# Fitting a nanobody to a mixed charged and nonpolar surface

This site poses a problem of mixed chemistry: glutamates lie beside leucines, valines and aromatic rings, so a binder must cover greasy surface without stranding charges. The target is a gluconate 2-dehydrogenase subunit 3 family protein from Actinomycetes, and the binder is a nanobody. All structures and binding outcomes here are computed, not measured.

Target sequence: MCEEVEVTMDDVTRQGVARVMDVLLPGTEVLPRATAVDAQGELLDRVLRADPKLEPIVRRCGEQAAQTSEISLADVEQWMGEDTERLVFALHAAYYMSKDVRQALNYPGQGRVPVAEATPDQLVSPELIAPVIERGPIYVPTPE

Starting nanobody: EVQLVESGGGLVQAGGSLRLSCVASGISLRLTRMAWYRQPPGNERDWVATILGEYKDYADSVKGRFTVSRDNAKNTLYLQMNSLEPEDTATYYCWDVDRQIWGQGTLVTVSS

Numbering runs sequentially along each chain, not by an antibody scheme. Each variant makes two substitutions in the template, the best design so far, so neither can simply take the credit or blame.

1. Q: What happens with L to R at position 31 in CDR1 and G to N at position 53 in CDR2?
A: Predicted affinity falls sharply. Binder L31 originally nestles among target L24, L73, E77 and V88, while G53 grazes target E85. The variant has no reliable pose, but burying a charge in that mostly nonpolar pocket is plausibly costly.

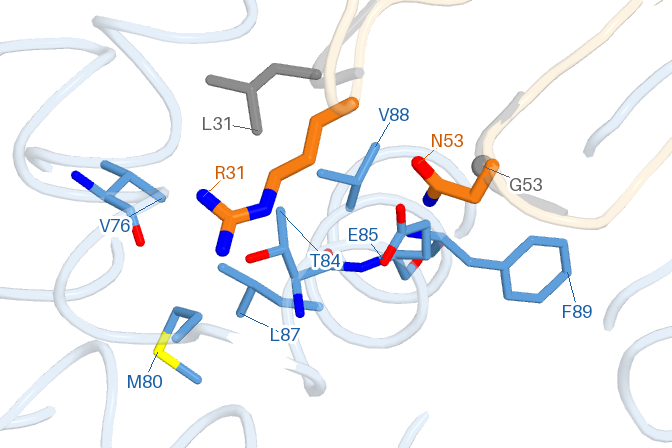
L31R and G53N (old side chains gray, new orange) overlaid on the template pose, near target T84, E85 and V88 (blue). Only one of the repeated predictions is pictured each time, with dashes for its possible hydrogen bonds; the description keeps to bonds found in a majority of the models.

2. Q: How about T to S at position 32 and L to F at position 52?
A: Predicted affinity holds about steady. Either residue at 32 only brushes target H92. F52 keeps the leucine's contact with H92 and adds target F89, while binder E54 and N72 gain polar partners. These additions bring no clear benefit.

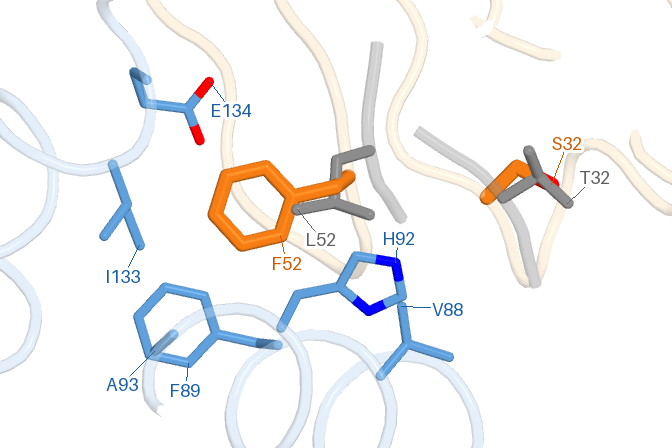
L52F and T32S near target F89 and H92.

3. Q: What follows from R to Y at position 30 and G to R at position 53?
A: The modelled interaction gets much weaker. Binder R30 forms salt bridges with target E77 and E85 and a hydrogen bond to the target G81 backbone. Tyrosine cannot supply that charge, and arginine may crowd position 53, though the variant's placement is too uncertain to tell.

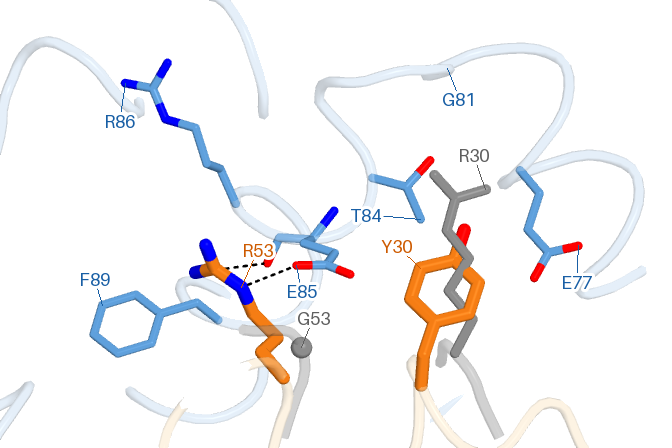
R30Y and G53R near target E77, G81 and E85.

4. Q: What about I to V at position 27 and L to P at position 31?
A: Predicted affinity decreases. V27 loses a faint contact with target L73. P31 still meets target L24 and L73 but no longer E77 or V88, suggesting an underfilled pocket. The binder shifts, and its Q100 loses a hydrogen bond to target T28.

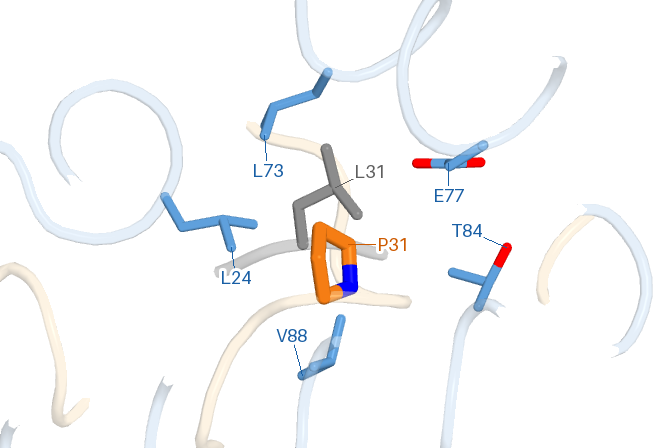
L31P among target L24, L73, E77 and V88.

5. Q: How does the binder respond to R to K at position 30 and Y to F at position 55?
A: The modelled interaction gets weaker. K30 retains the positive charge but touches only target T84, losing both salt bridges and the backbone hydrogen bond. Previously unengaged, position 55 now reaches target F89, A130 and P131, apparently without compensating.

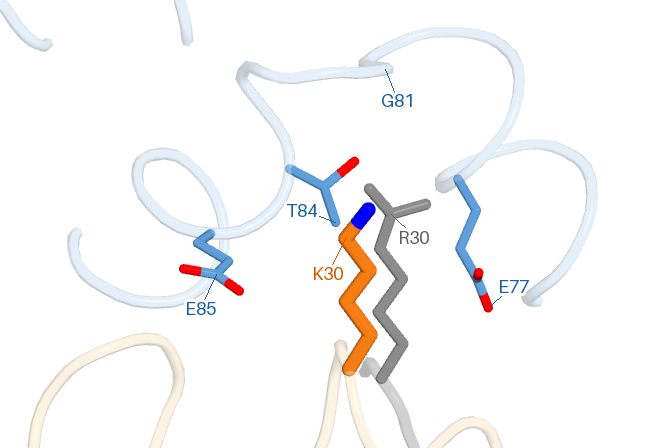
R30K near target E77, G81, T84 and E85.

6. Q: What comes of L to A at position 52 and V to I at position 97 in CDR3?
A: Predicted affinity decreases greatly. Alanine gives up the leucine's contact with target H92, and I97 makes only glancing contacts, much as valine does. The binder moves, perhaps because a methyl group offers too little support at 52.

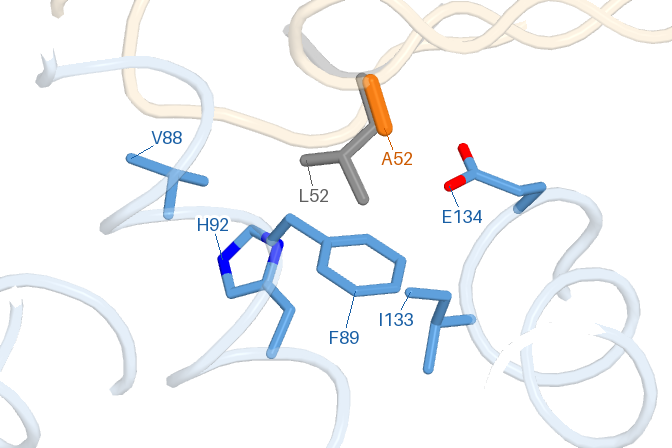
L52A near target F89, H92 and E134.

7. Q: What is the effect of D to L at position 98 and Q to L at position 100?
A: Predicted affinity falls steeply. Binder D98 hydrogen-bonds to target H92 and Y96, and Q100 to target T28. In a shifted pose, the leucines replace these bonds with nonpolar contacts, L98 against target L25, L31 and Y96, and L100 against target V30. The lost polar pairing is a likely cost.

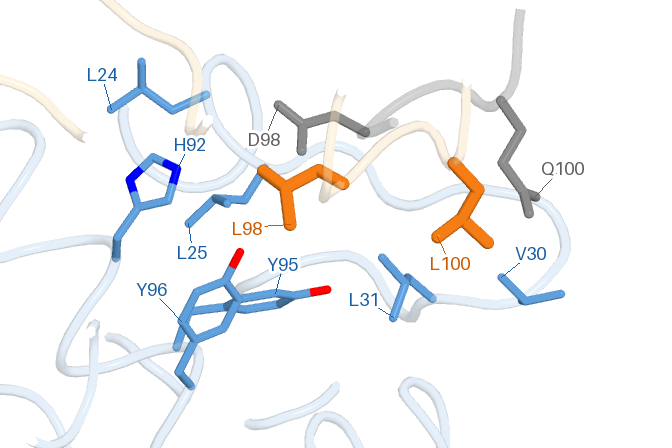
D98L and Q100L near target V30, H92 and Y96.

8. Q: What happens with R to E at position 30 and G to D at position 53?
A: The modelled interaction gets far weaker, and no dependable pose emerges. Both substitutions put negative charge where the template faces target E85, with E77 also beside position 30. Repulsion probably replaces the arginine's salt bridges.

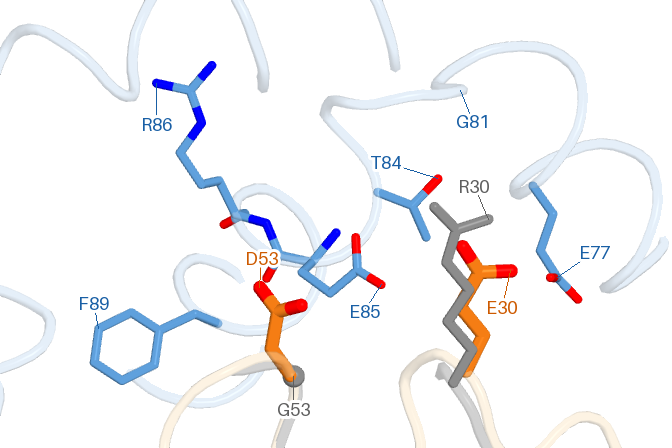
R30E and G53D overlaid on the template pose, near target E77 and E85.

9. Q: How about L to F at position 31 and V to L at position 97?
A: Predicted affinity is essentially unchanged. F31 keeps the leucine's partners and adds target V76 and T84, while L97 leans on target Y96. However, the binder shifts and its S28 and Q100 lose hydrogen bonds, which may offset the fuller pocket.

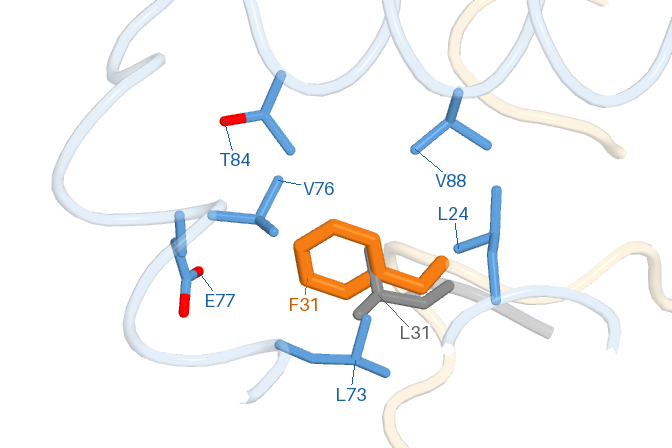
L31F among target L24, L73, V76, T84 and V88.

10. Q: What follows from S to Y at position 28 and L to V at position 31?
A: Predicted affinity falls. Y28 trades serine's hydrogen bond to target E77 for contact with target L73. The shorter V31 also loses E77 as the pose changes, again suggesting that this pocket needs more bulk.

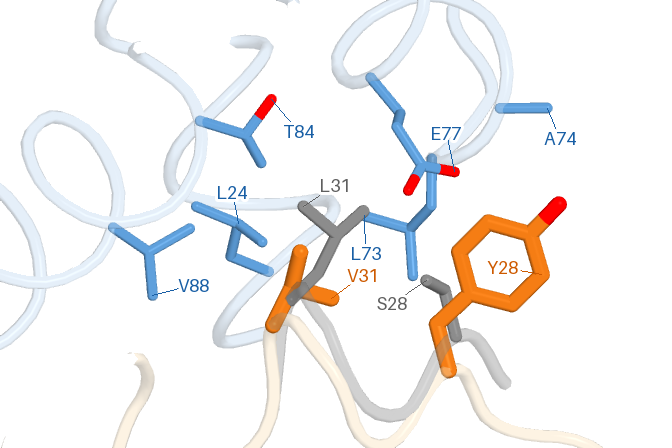
L31V and S28Y near target L73, E77 and V88.

11. Q: What about L to Y at position 52 and Y to F at position 55?
A: The modelled interaction weakens substantially. Y52 hydrogen-bonds to target H92 and adds target F89 and V124, while F55 finds no steady partner. The binder repositions, losing hydrogen bonds from its S28 and R30. Accommodating the hydroxyl may disturb CDR1's fit.

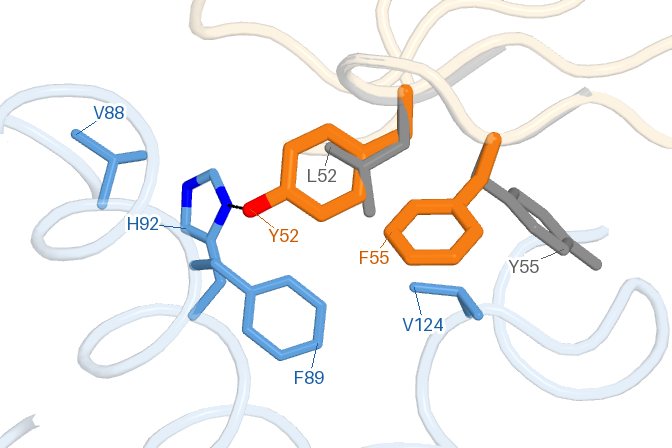
L52Y and Y55F, with the old binder overlaid on the new pose, near target F89, H92 and V124.

12. Q: What comes of L to F at position 31 and G to A at position 53?
A: Predicted affinity rises, and this variant becomes the template. F31 again adds target V76 and T84, and now its backbone hydrogen-bonds to target H92. A53 rests against target E85, which gains a hydrogen bond from binder N72. The pose shifts, and the bonds from binder S28 and Q100 disappear as in variant 9. Since F31 brings no net gain there, its benefit seems to depend on the accompanying substitution.

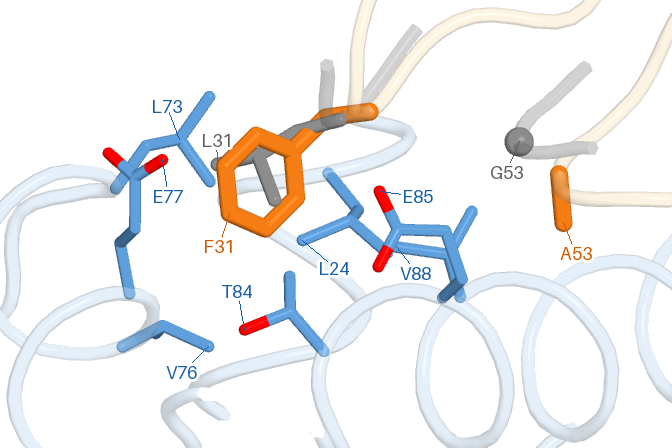
L31F and G53A near target V76, T84, E85 and V88.

13. Q: How does this template respond to R to T at position 30 and Y to L at position 55?
A: Predicted affinity decreases. Short, neutral T30 merely skims the target, forfeiting both salt bridges and the bond to target G81. As the binder shifts, L55 keeps the contact Y55 now makes with target F89 and adds I129, which seems a poor exchange.

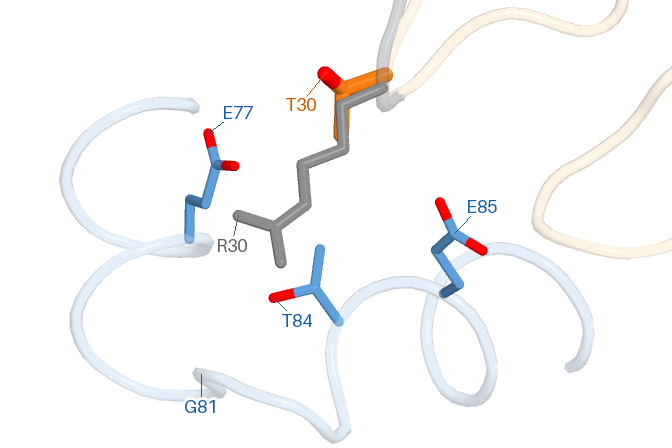
R30T near target E77, G81 and E85.

14. Q: What is the effect of K to Y at position 56 and D to G at position 98?
A: The modelled interaction gets weaker. Y56 reaches target P141, where lysine has no steady partner, and the pose moves. G98 cannot keep aspartate's hydrogen bonds to target H92 and Y96. Their loss, shared with variant 7, is the likelier cause.

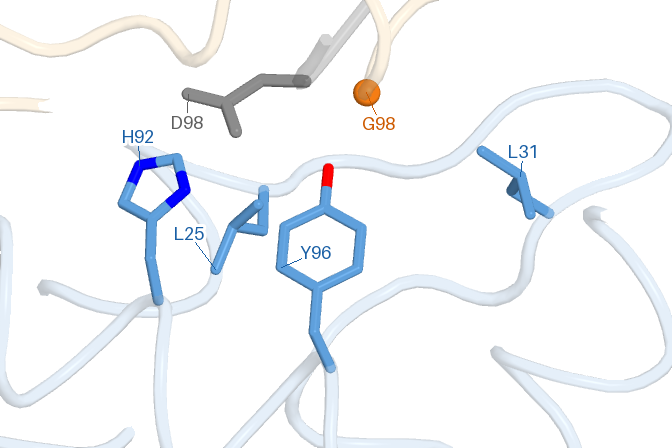
D98G near target L25, H92 and Y96.

15. Q: What happens with R to N at position 33 and L to S at position 52?
A: Predicted affinity falls. Binder R33 lies against target Y96 and L52 against target H92, whereas their small polar replacements only graze these rings in an altered pose. Both positions probably benefit from more nonpolar surface.

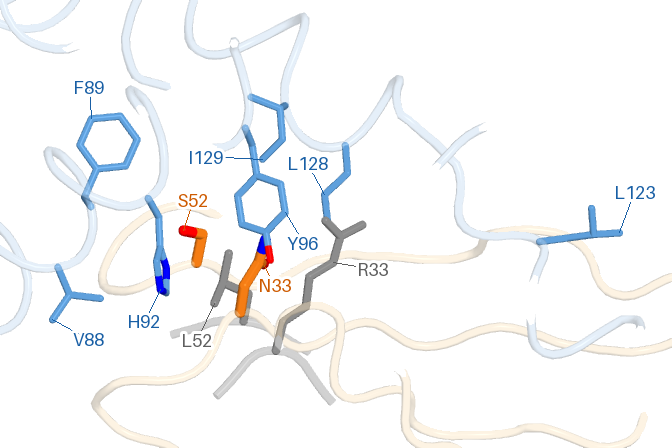
R33N and L52S near target F89, H92 and Y96.

16. Q: How about R to K at position 30 and Q to I at position 100?
A: Predicted affinity stays about level. This time K30 keeps a salt bridge to target E77, though not to E85, and the shift costs binder F31 two partners, target V76 and H92. I100 extends glutamine's contact with target L31 to V30 and L105, possibly balancing those losses.

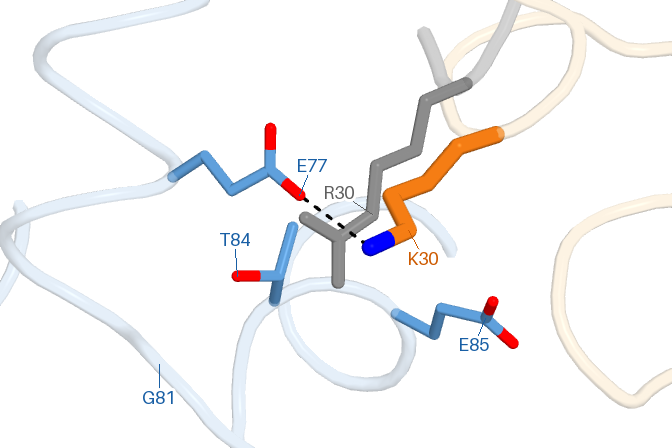
R30K near target E77, T84 and E85.

17. Q: What follows from R to F at position 33 and Q to L at position 100?
A: Predicted affinity increases, and both substitutions are kept. F33 retains target Y96 and adds I129, while L100 covers target V30 as well as L31. Both plausibly suit these nonpolar neighbours, and binder R30's salt bridges survive the shift. Unlike in variant 7, L100 comes with D98 intact, and the template has already lost the bond to target T28.

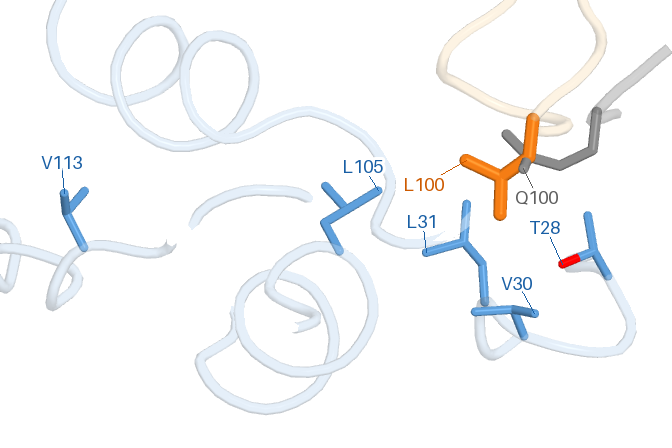
Q100L near target T28, V30 and L31.

Variant 17 is the best design overall, carrying L to F at position 31, R to F at position 33, G to A at position 53 and Q to L at position 100. Its predicted affinity is far higher than the starting nanobody's, and its interface is modelled with confidence.

Final nanobody: EVQLVESGGGLVQAGGSLRLSCVASGISLRFTFMAWYRQPPGNERDWVATILAEYKDYADSVKGRFTVSRDNAKNTLYLQMNSLEPEDTATYYCWDVDRLIWGQGTLVTVSS

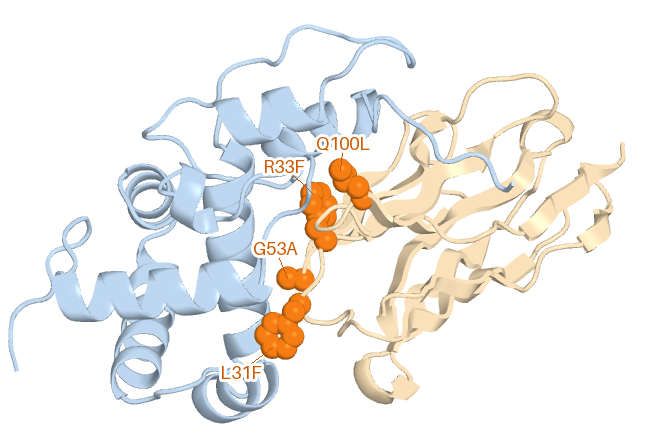
The final complex, with the target pale blue, the binder pale orange and the substituted side chains as orange spheres.

## What this target wants

The predictions favor two polar anchors on the binder: arginine at 30, bridging target E77 and E85, and aspartate at 98, bonding to target H92 and Y96. Binder framework residues R70 and N72 also engage E85.

Around these anchors, they favor fitted nonpolar side chains: phenylalanine at 31 in the pocket lined by target L24, L73, V76 and V88; phenylalanine at 33 against target Y96 and I129; leucine or phenylalanine at 52 against target F89 and H92; a small alanine at 53; and leucine at 100 against target V30 and L31.

With the caveat that every substitution comes paired, the predictions argue against removing the positive charge at 30, replacing D98, shrinking or charging position 31, putting alanine, serine or tyrosine at 52, and introducing larger polar residues at 53. Extra contacts are not enough if they come at the expense of an anchor.